Binder mutations against a Bacteroidota PKD domain-containing protein

Target, a PKD domain-containing protein from Bacteroidota: MRNLLIVLFISSLALSGITCKKTTESIVDCTIQSLTAGMHADLDSETPNLMHFKFYITLTDDFTLDHNINWDFGNGVKLVSDTAVDYTYPQSGTYEASATYTLKKGSGSCTSSTTKHIVIP

Starting minibinder: QAFSEEELRLLARLFRVARHLRQNKGDGEFERKRELFRQVAEIVKRRMLESAPPPAVDEVFRELYEIVQ

Computed backbone of the complex, before any changes:
Amino acid sequence: MRNLLIVLFISSLALSGITCKKTTESIVDCTIQSLTAGMHADLDSETPNLMHFKFYITLTDDFTLDHNINWDFGNGVKLVSDTAVDYTYPQSGTYEASATYTLKKGSGSCTSSTTKHIVIP
Amino acid sequence: QAFSEEELRLLARLFRVARHLRQNKGDGEFERKRELFRQVAEIVKRRMLESAPPPAVDEVFRELYEIVQ
């Protein structure tokens, strides 16, 4: 019975201590960084329906960005590209574009998204 | 003092993000980001209440929330 109580005590400490704190700190760190992420979307002045997208983020605390951004243009078209990408929409309308990105710090990583409402006149 | 060095660094990051959000209220994501900011700030607040004096924690988070109101 002593060994069972010790195992339960050690498991409780591990859950409430090292593992829980590390997981919570990683989620908090990623969330804080993700709040400075966004995208610009500028309609081209000459080519119809052409949108110039640019992902931006302000990184601190030794975070680095994986430059393989997962772009979703909000019309079923997706592609992996760098922080800047151009896309010509086949039809006018409104779309919810998103950029899904990965941040790295040490041996850890986290993935987050930013979105933008797009109007193609 | 009331907060550890680790806690002070985390608070400094939260204040920098809060000021960023205030400066970018017009970016179309502000209300979503403010809500997410409030959620993460509450997680941090609950953790700090385990180790730091409650009056100090309550005061600093009141200041933080005022920035992004």

All structures and effects described here were computed, and none was confirmed by experiment.

1. L14M/H20S/L21R/K33Y changed both interface helices. In helix 1, binder Leu14, His20 and Leu21 had touched target Ile32, Thr36 and, lightly, Leu35. In helix 2, Lys33 had rested on target Leu35 and hydrogen-bonded to the Ala37 backbone. The variant was predicted to engage the target far less strongly than the starting design. No reliable pose emerged, so no single mutation could be blamed.

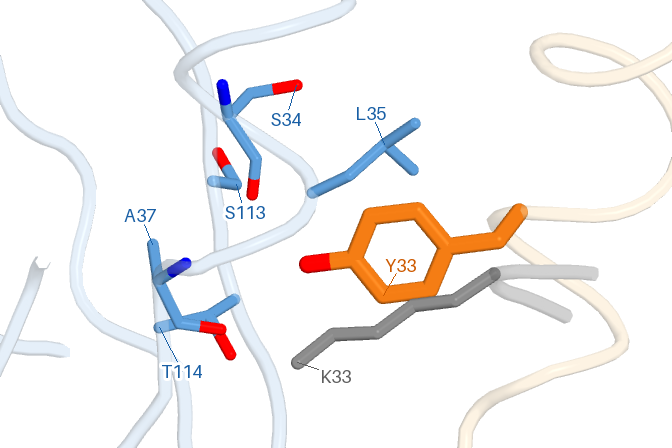
K33Y on the earlier pose near target Leu35 and Ala37, with the old side chain gray, the new one orange and target residues blue. Throughout, dashed lines are the polar contacts of just the one model drawn; the text counts only contacts that most of the models share.

2. V17Q/R32K/K33P/L36Y replaced three binder residues that met target Leu35, along with Arg32, which had no steady contact. Val17 had also touched target Ile32, and Leu36 target Thr31. Predicted affinity decreased sharply, and the docking was uncertain. Proline may have distorted helix 2, while glutamine brought a polar group to a hydrophobic patch.

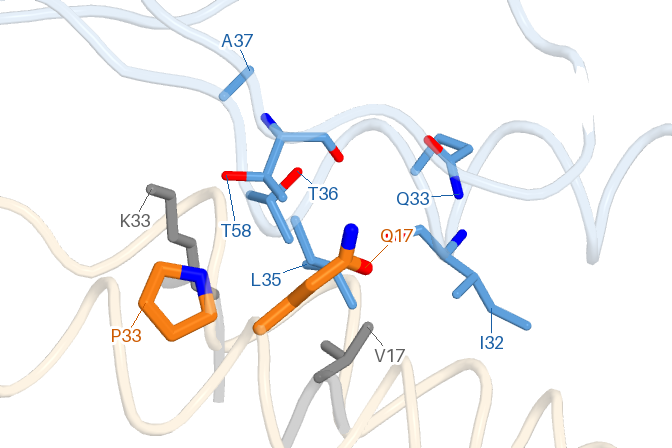
V17Q and K33P on the earlier pose near target Ile32, Leu35 and Ala37.

3. L14A/L21F/L36D exchanged three binder leucines that had touched target Ile32, Leu35 and Thr31. The model suggested much looser binding and gave no dependable complex. Shortening one leucine and replacing another with a charged residue plausibly weakened the nonpolar face.

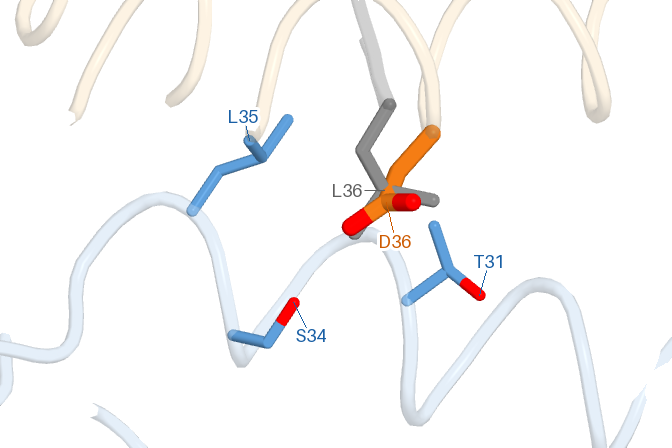
L36D beside target Thr31, Ser34 and Leu35.

4. R13Q/R32H/R47M removed three binder arginines. Arg13 had formed salt bridges with target Asp29 and Asp61 and lain against Ile32, Arg47 had grazed target Thr24, and Arg32 had no partner. Predicted affinity fell steeply. The pose shifted, with binder Gln13 hydrogen-bonding to target Asp29 and Gln33, while binder Glu29 lost its bonds to target Thr115. Leaving the two aspartates without a positive partner was a possible cause.

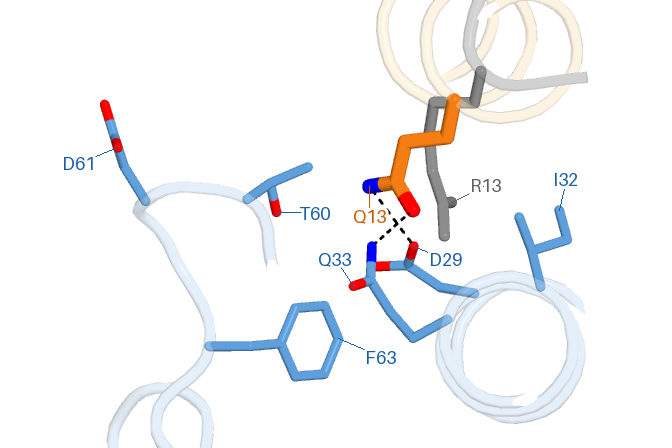
R13Q among target Asp29, Ile32, Gln33 and Asp61.

5. H20F/L21Y/L36N altered binder residues that had met target Thr36, Leu35 and Thr31. The variant was expected to engage the target far less strongly than the working design. It could not be placed with confidence, though two new aromatic rings on neighboring turns or positions of helix 1 may have crowded the interface.

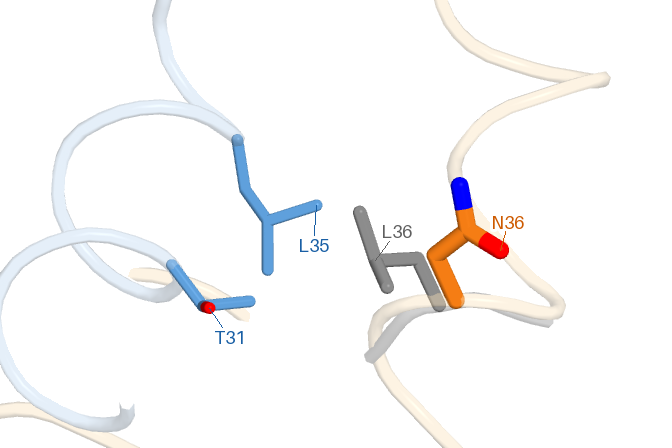
L36N on the earlier pose beside target Thr31 and Leu35.

6. R13Y/L14F/I43L/R47E changed the binder's salt-bridging Arg13, Leu14 against target Ile32, and two helix 2 residues that brushed target Thr24. Predicted affinity decreased. Both new rings lay against target Ile32, and Tyr13 hydrogen-bonded to target Gln33, but the pose moved, bringing binder Leu43 and Glu47 onto the target's N-terminal segment. The added packing apparently did not repay the lost salt bridges.

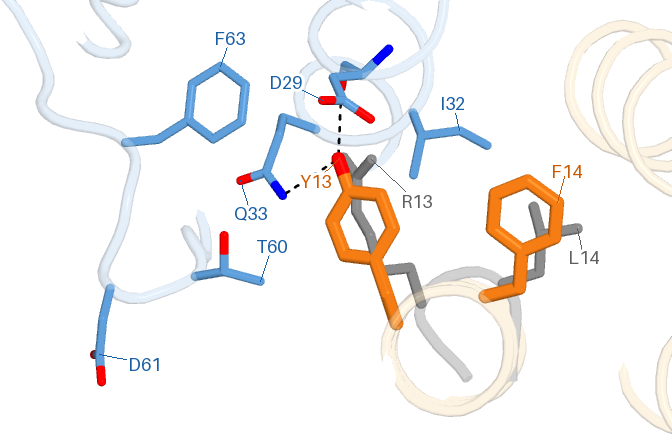
R13Y and L14F near target Asp29, Ile32, Gln33 and Asp61.

7. V17P/L21R/I43V/R47N replaced binder Val17, which had sat on target Ile32 and Leu35, and three residues with only glancing contacts. The model suggested much looser binding, with no trustworthy pose. Proline lacks the backbone NH that a helix needs and may have disrupted helix 1.

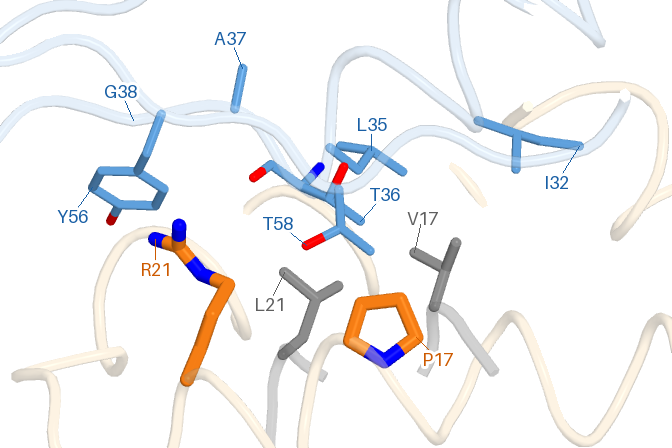
V17P and L21R on the earlier pose near target Ile32, Leu35 and Tyr56.

8. L21F/E29Q changed binder Leu21, at the edge of target Leu35, and Glu29, which had hydrogen-bonded to Thr114 and Thr115 on a target strand. Predicted affinity fell. The binder docked differently, with Phe21 on target Ile32 and Gln29 on target Glu25. An amide accepts hydrogen bonds less strongly than a carboxylate, which may have released the strand.

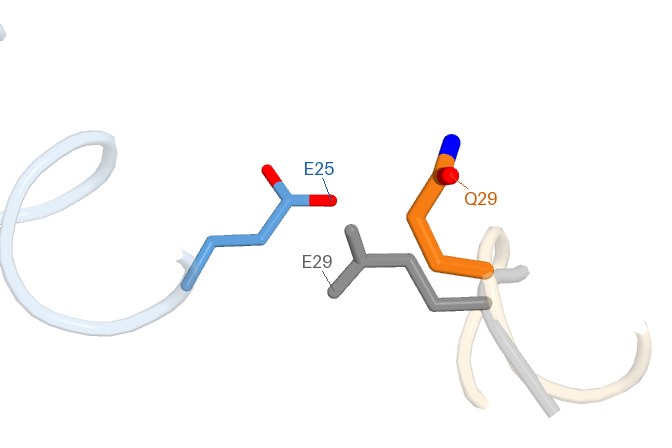
E29Q near target Glu25, with the old binder laid onto the new pose.

9. F15R/L36Q replaced binder Phe15, which had no steady target contact, and Leu36, which had touched target Thr31 and Leu35. The variant was predicted to engage the target more strongly and became the working design. Binder Gln36 kept only the Leu35 contact, Arg15 found no partner, and Val17 left target Ile32. These contacts did not explain the gain.

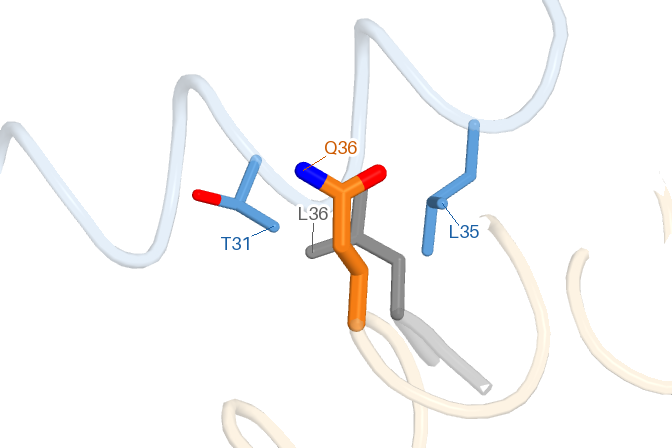
L36Q beside target Thr31 and Leu35.

10. E5A/A12R/R13M/R38Y changed three binder positions without steady contacts, plus Arg13, still paired with target Asp29 and Asp61. Predicted affinity increased, and all four mutations were carried forward. Met13 lay against target Ile32, Gln33 and Asp61, while binder Arg9 gained a salt bridge to Asp29. Unlike in the earlier Arg13 replacements, another arginine took over that charge pairing, which may have freed position 13 for nonpolar packing.

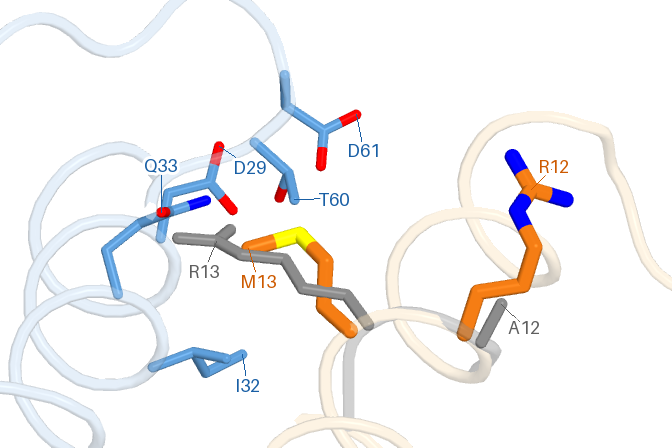
R13M and A12R near target Asp29, Ile32 and Asp61, with the old binder laid onto the new pose.

11. R16Q/H20A/E29Q/K33Y altered binder residues that had touched target Thr60, Thr36, Thr114 and Thr115, and Leu35 and Ala37, respectively. The modeled complex suggested much looser binding. In a different pose, Ala20, Gln29 and Tyr33 met target Leu8, Glu25 and Val28. Losing both hydrogen-bonding anchors of helix 2 probably helped displace the binder.

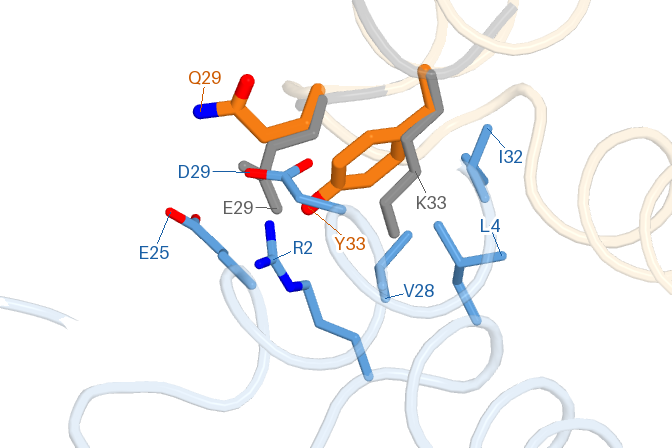
K33Y and E29Q near target Glu25 and Val28, with the old binder laid onto the new pose.

12. R9Y/E29T/R47N replaced binder Arg9, now bridging target Asp29 and Asp61, Glu29 at the target's threonine pair, and the lightly touching Arg47. Predicted affinity fell steeply, and no convincing pose remained. Tyrosine could not supply the charge, and threonine was probably too short to reach the strand.

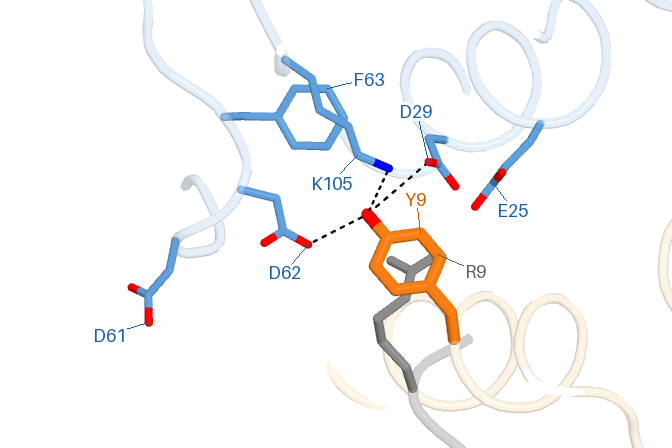
R9Y near target Asp29, Asp61 and Lys105.

13. R9H/R16Q/H20N changed helix 1 residues that had met the target's two aspartates, Thr60 and Thr36. The variant was predicted to engage the target far less strongly, and its placement was unreliable. Histidine, short and mostly neutral, was likely a poor substitute for arginine, although the other mutations may have contributed.

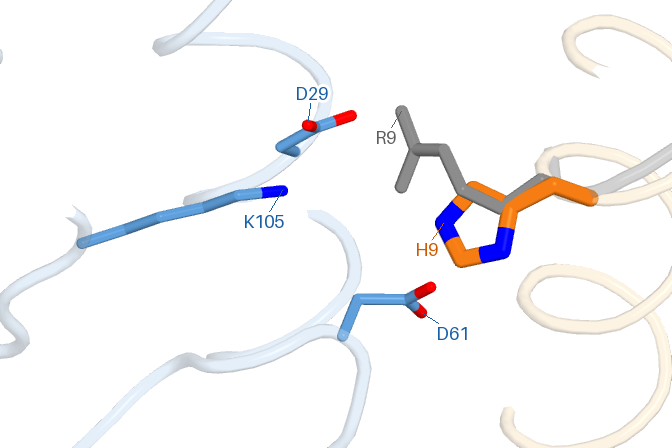
R9H on the earlier pose near target Asp29, Asp61 and Lys105.

14. R9L/E29D/K33M/R47G altered the binder's links to target Asp29 and Asp61, the threonine pair and the Ala37 backbone, plus a faint contact with target Thr24 and Glu25. Predicted affinity decreased sharply, without a settled pose. Leucine and methionine could not reproduce the polar bonds, and aspartate kept glutamate's charge but perhaps lacked its reach.

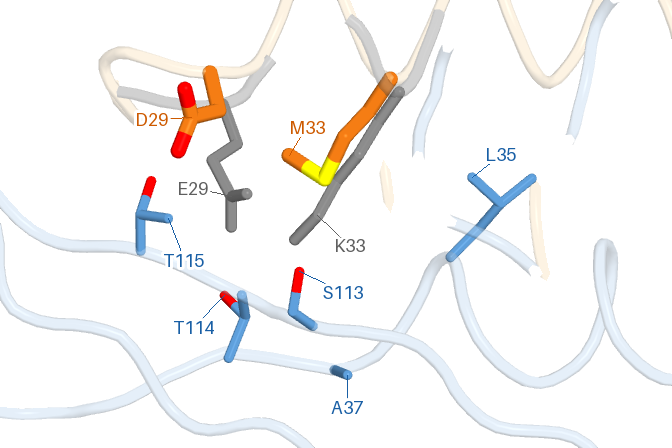
E29D and K33M on the earlier pose near target Ala37, Thr114 and Thr115.

15. R16I/V17A/Q69A changed binder Arg16 on target Thr60, Val17 on target Ile32 and Leu35, and the noncontacting terminal Gln69. The modeled complex suggested tighter binding, and this became the working design. Ile16 kept Thr60, Ala17 kept Leu35, and binder His20 gained target Tyr56, though binder Met13 and Gln36 each lost a contact. The small, helix-favoring alanine may have let helix 1 settle closer, with isoleucine suiting the methyl group of Thr60.

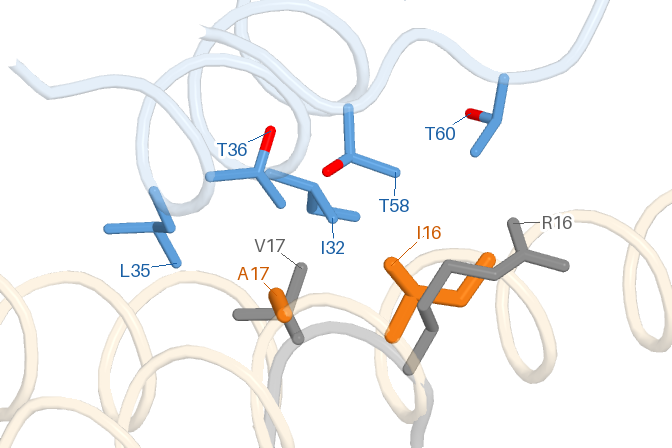
V17A and R16I near target Ile32, Leu35 and Thr60.

16. R9E/E29Q/K33D/V40W altered the binder's three polar anchors and Val40, which had nestled against target Val28, Thr31 and Ile32. Predicted affinity fell steeply, and no credible complex formed. Glutamate at position 9 would be expected to repel the target's aspartates, and tryptophan was probably too large for the valine's site.

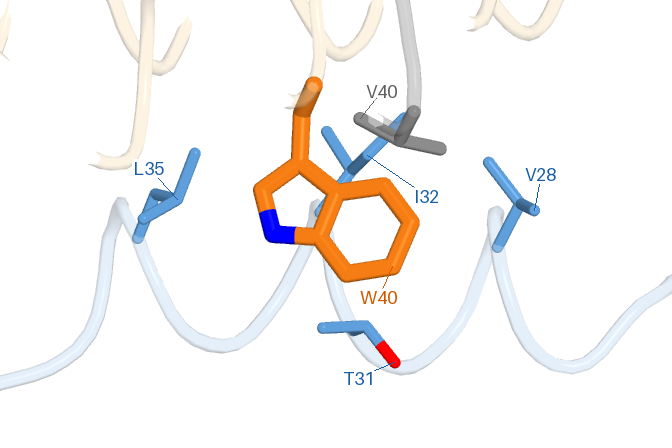
V40W beside target Val28, Thr31, Ile32 and Leu35.

17. A5P/K45A changed one binder residue in each interface helix, neither in steady contact with the target. The variant was predicted to engage the target about as strongly as the working design, which was kept. Neither new residue made contact, and proline was probably tolerated because it sat at the start of helix 1.

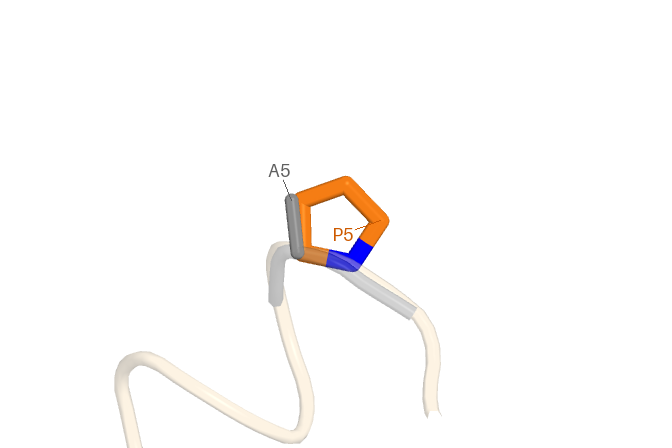
A5P, with no target residue close enough to be drawn.

18. E29S/F37Y replaced binder Glu29, bonded to target Thr114 and Thr115, and Phe37, which lay on target Leu35. Predicted affinity decreased. Tyr37 retained its contact, whereas Ser29 had none, pointing to the lost hydrogen bonds as the likelier cause.

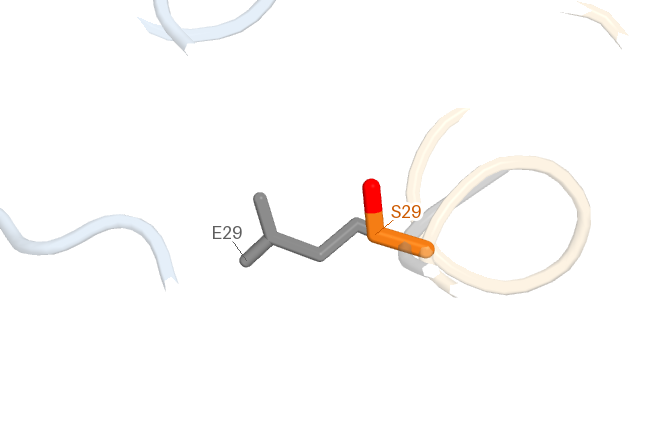
E29S with the old binder laid onto the new pose and no target residue close enough to be drawn.

19. R9N/N24D/E29R/I43E changed the binder's Arg9 and Glu29 anchors, plus Asn24 and Ile43, which had skimmed target Tyr56 and Val28. The modeled complex suggested much looser binding. Arg29 formed a salt bridge with target Glu96 and a hydrogen bond with Thr115, and Glu43 rested on target Thr24 and Val28. However, Asn9 lost both salt bridges and binder His20 left target Tyr56, losses that seemingly outweighed the new contacts.

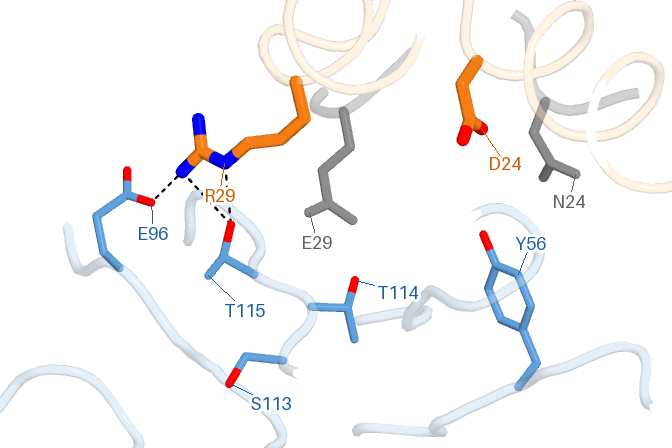
E29R and N24D near target Tyr56, Glu96, Thr114 and Thr115.

The best design came from variant 15 and combined E5A/A12R/R13M/F15R/R16I/V17A/L36Q/R38Y/Q69A. It had a confidently modeled interface and was predicted to bind far better than the starting design.

Final sequence: QAFSAEELRLLRMLRIAARHLRQNKGDGEFERKREQFYQVAEIVKRRMLESAPPPAVDEVFRELYEIVA

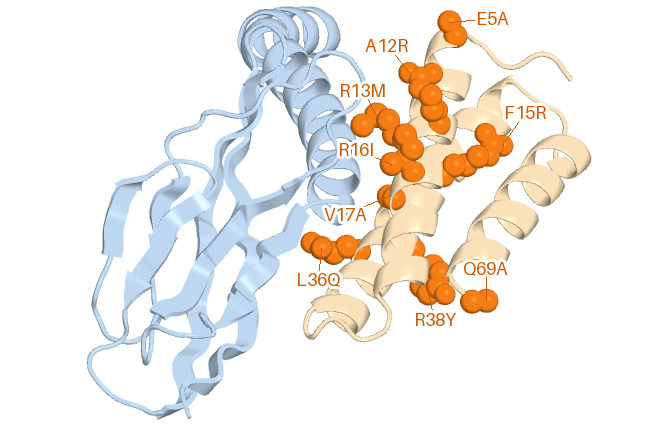
The final complex, with the target pale blue, the binder pale orange and side chains that differ from the start as orange spheres.

The predictions favor a nonpolar center flanked by polar anchors. In the center, binder Met13, Leu14, Ala17, Phe37 and Val40 covered the target helix bearing Val28, Thr31, Ile32 and Leu35, with a small side chain suiting position 17. Beside them, binder Ile16 met target Thr60, and His20 met target Thr36 and Tyr56.

On one flank, target Asp29 and Asp61 favor long, positive side chains. Binder Arg9 paired with both in the final model, and Arg12 also reached Asp61. On the other, the predictions favor glutamate at binder position 29 for target Thr114 and Thr115, and lysine at 33 for the target's Ala37 backbone. Every variant that replaced Arg9, Glu29 or Lys33 was predicted to bind worse, though none changed one alone.

The same predictions argue against leaving the aspartates unpaired, shortening or neutralizing binder Glu29, placing proline mid-helix, and putting charge or much extra bulk into the nonpolar center.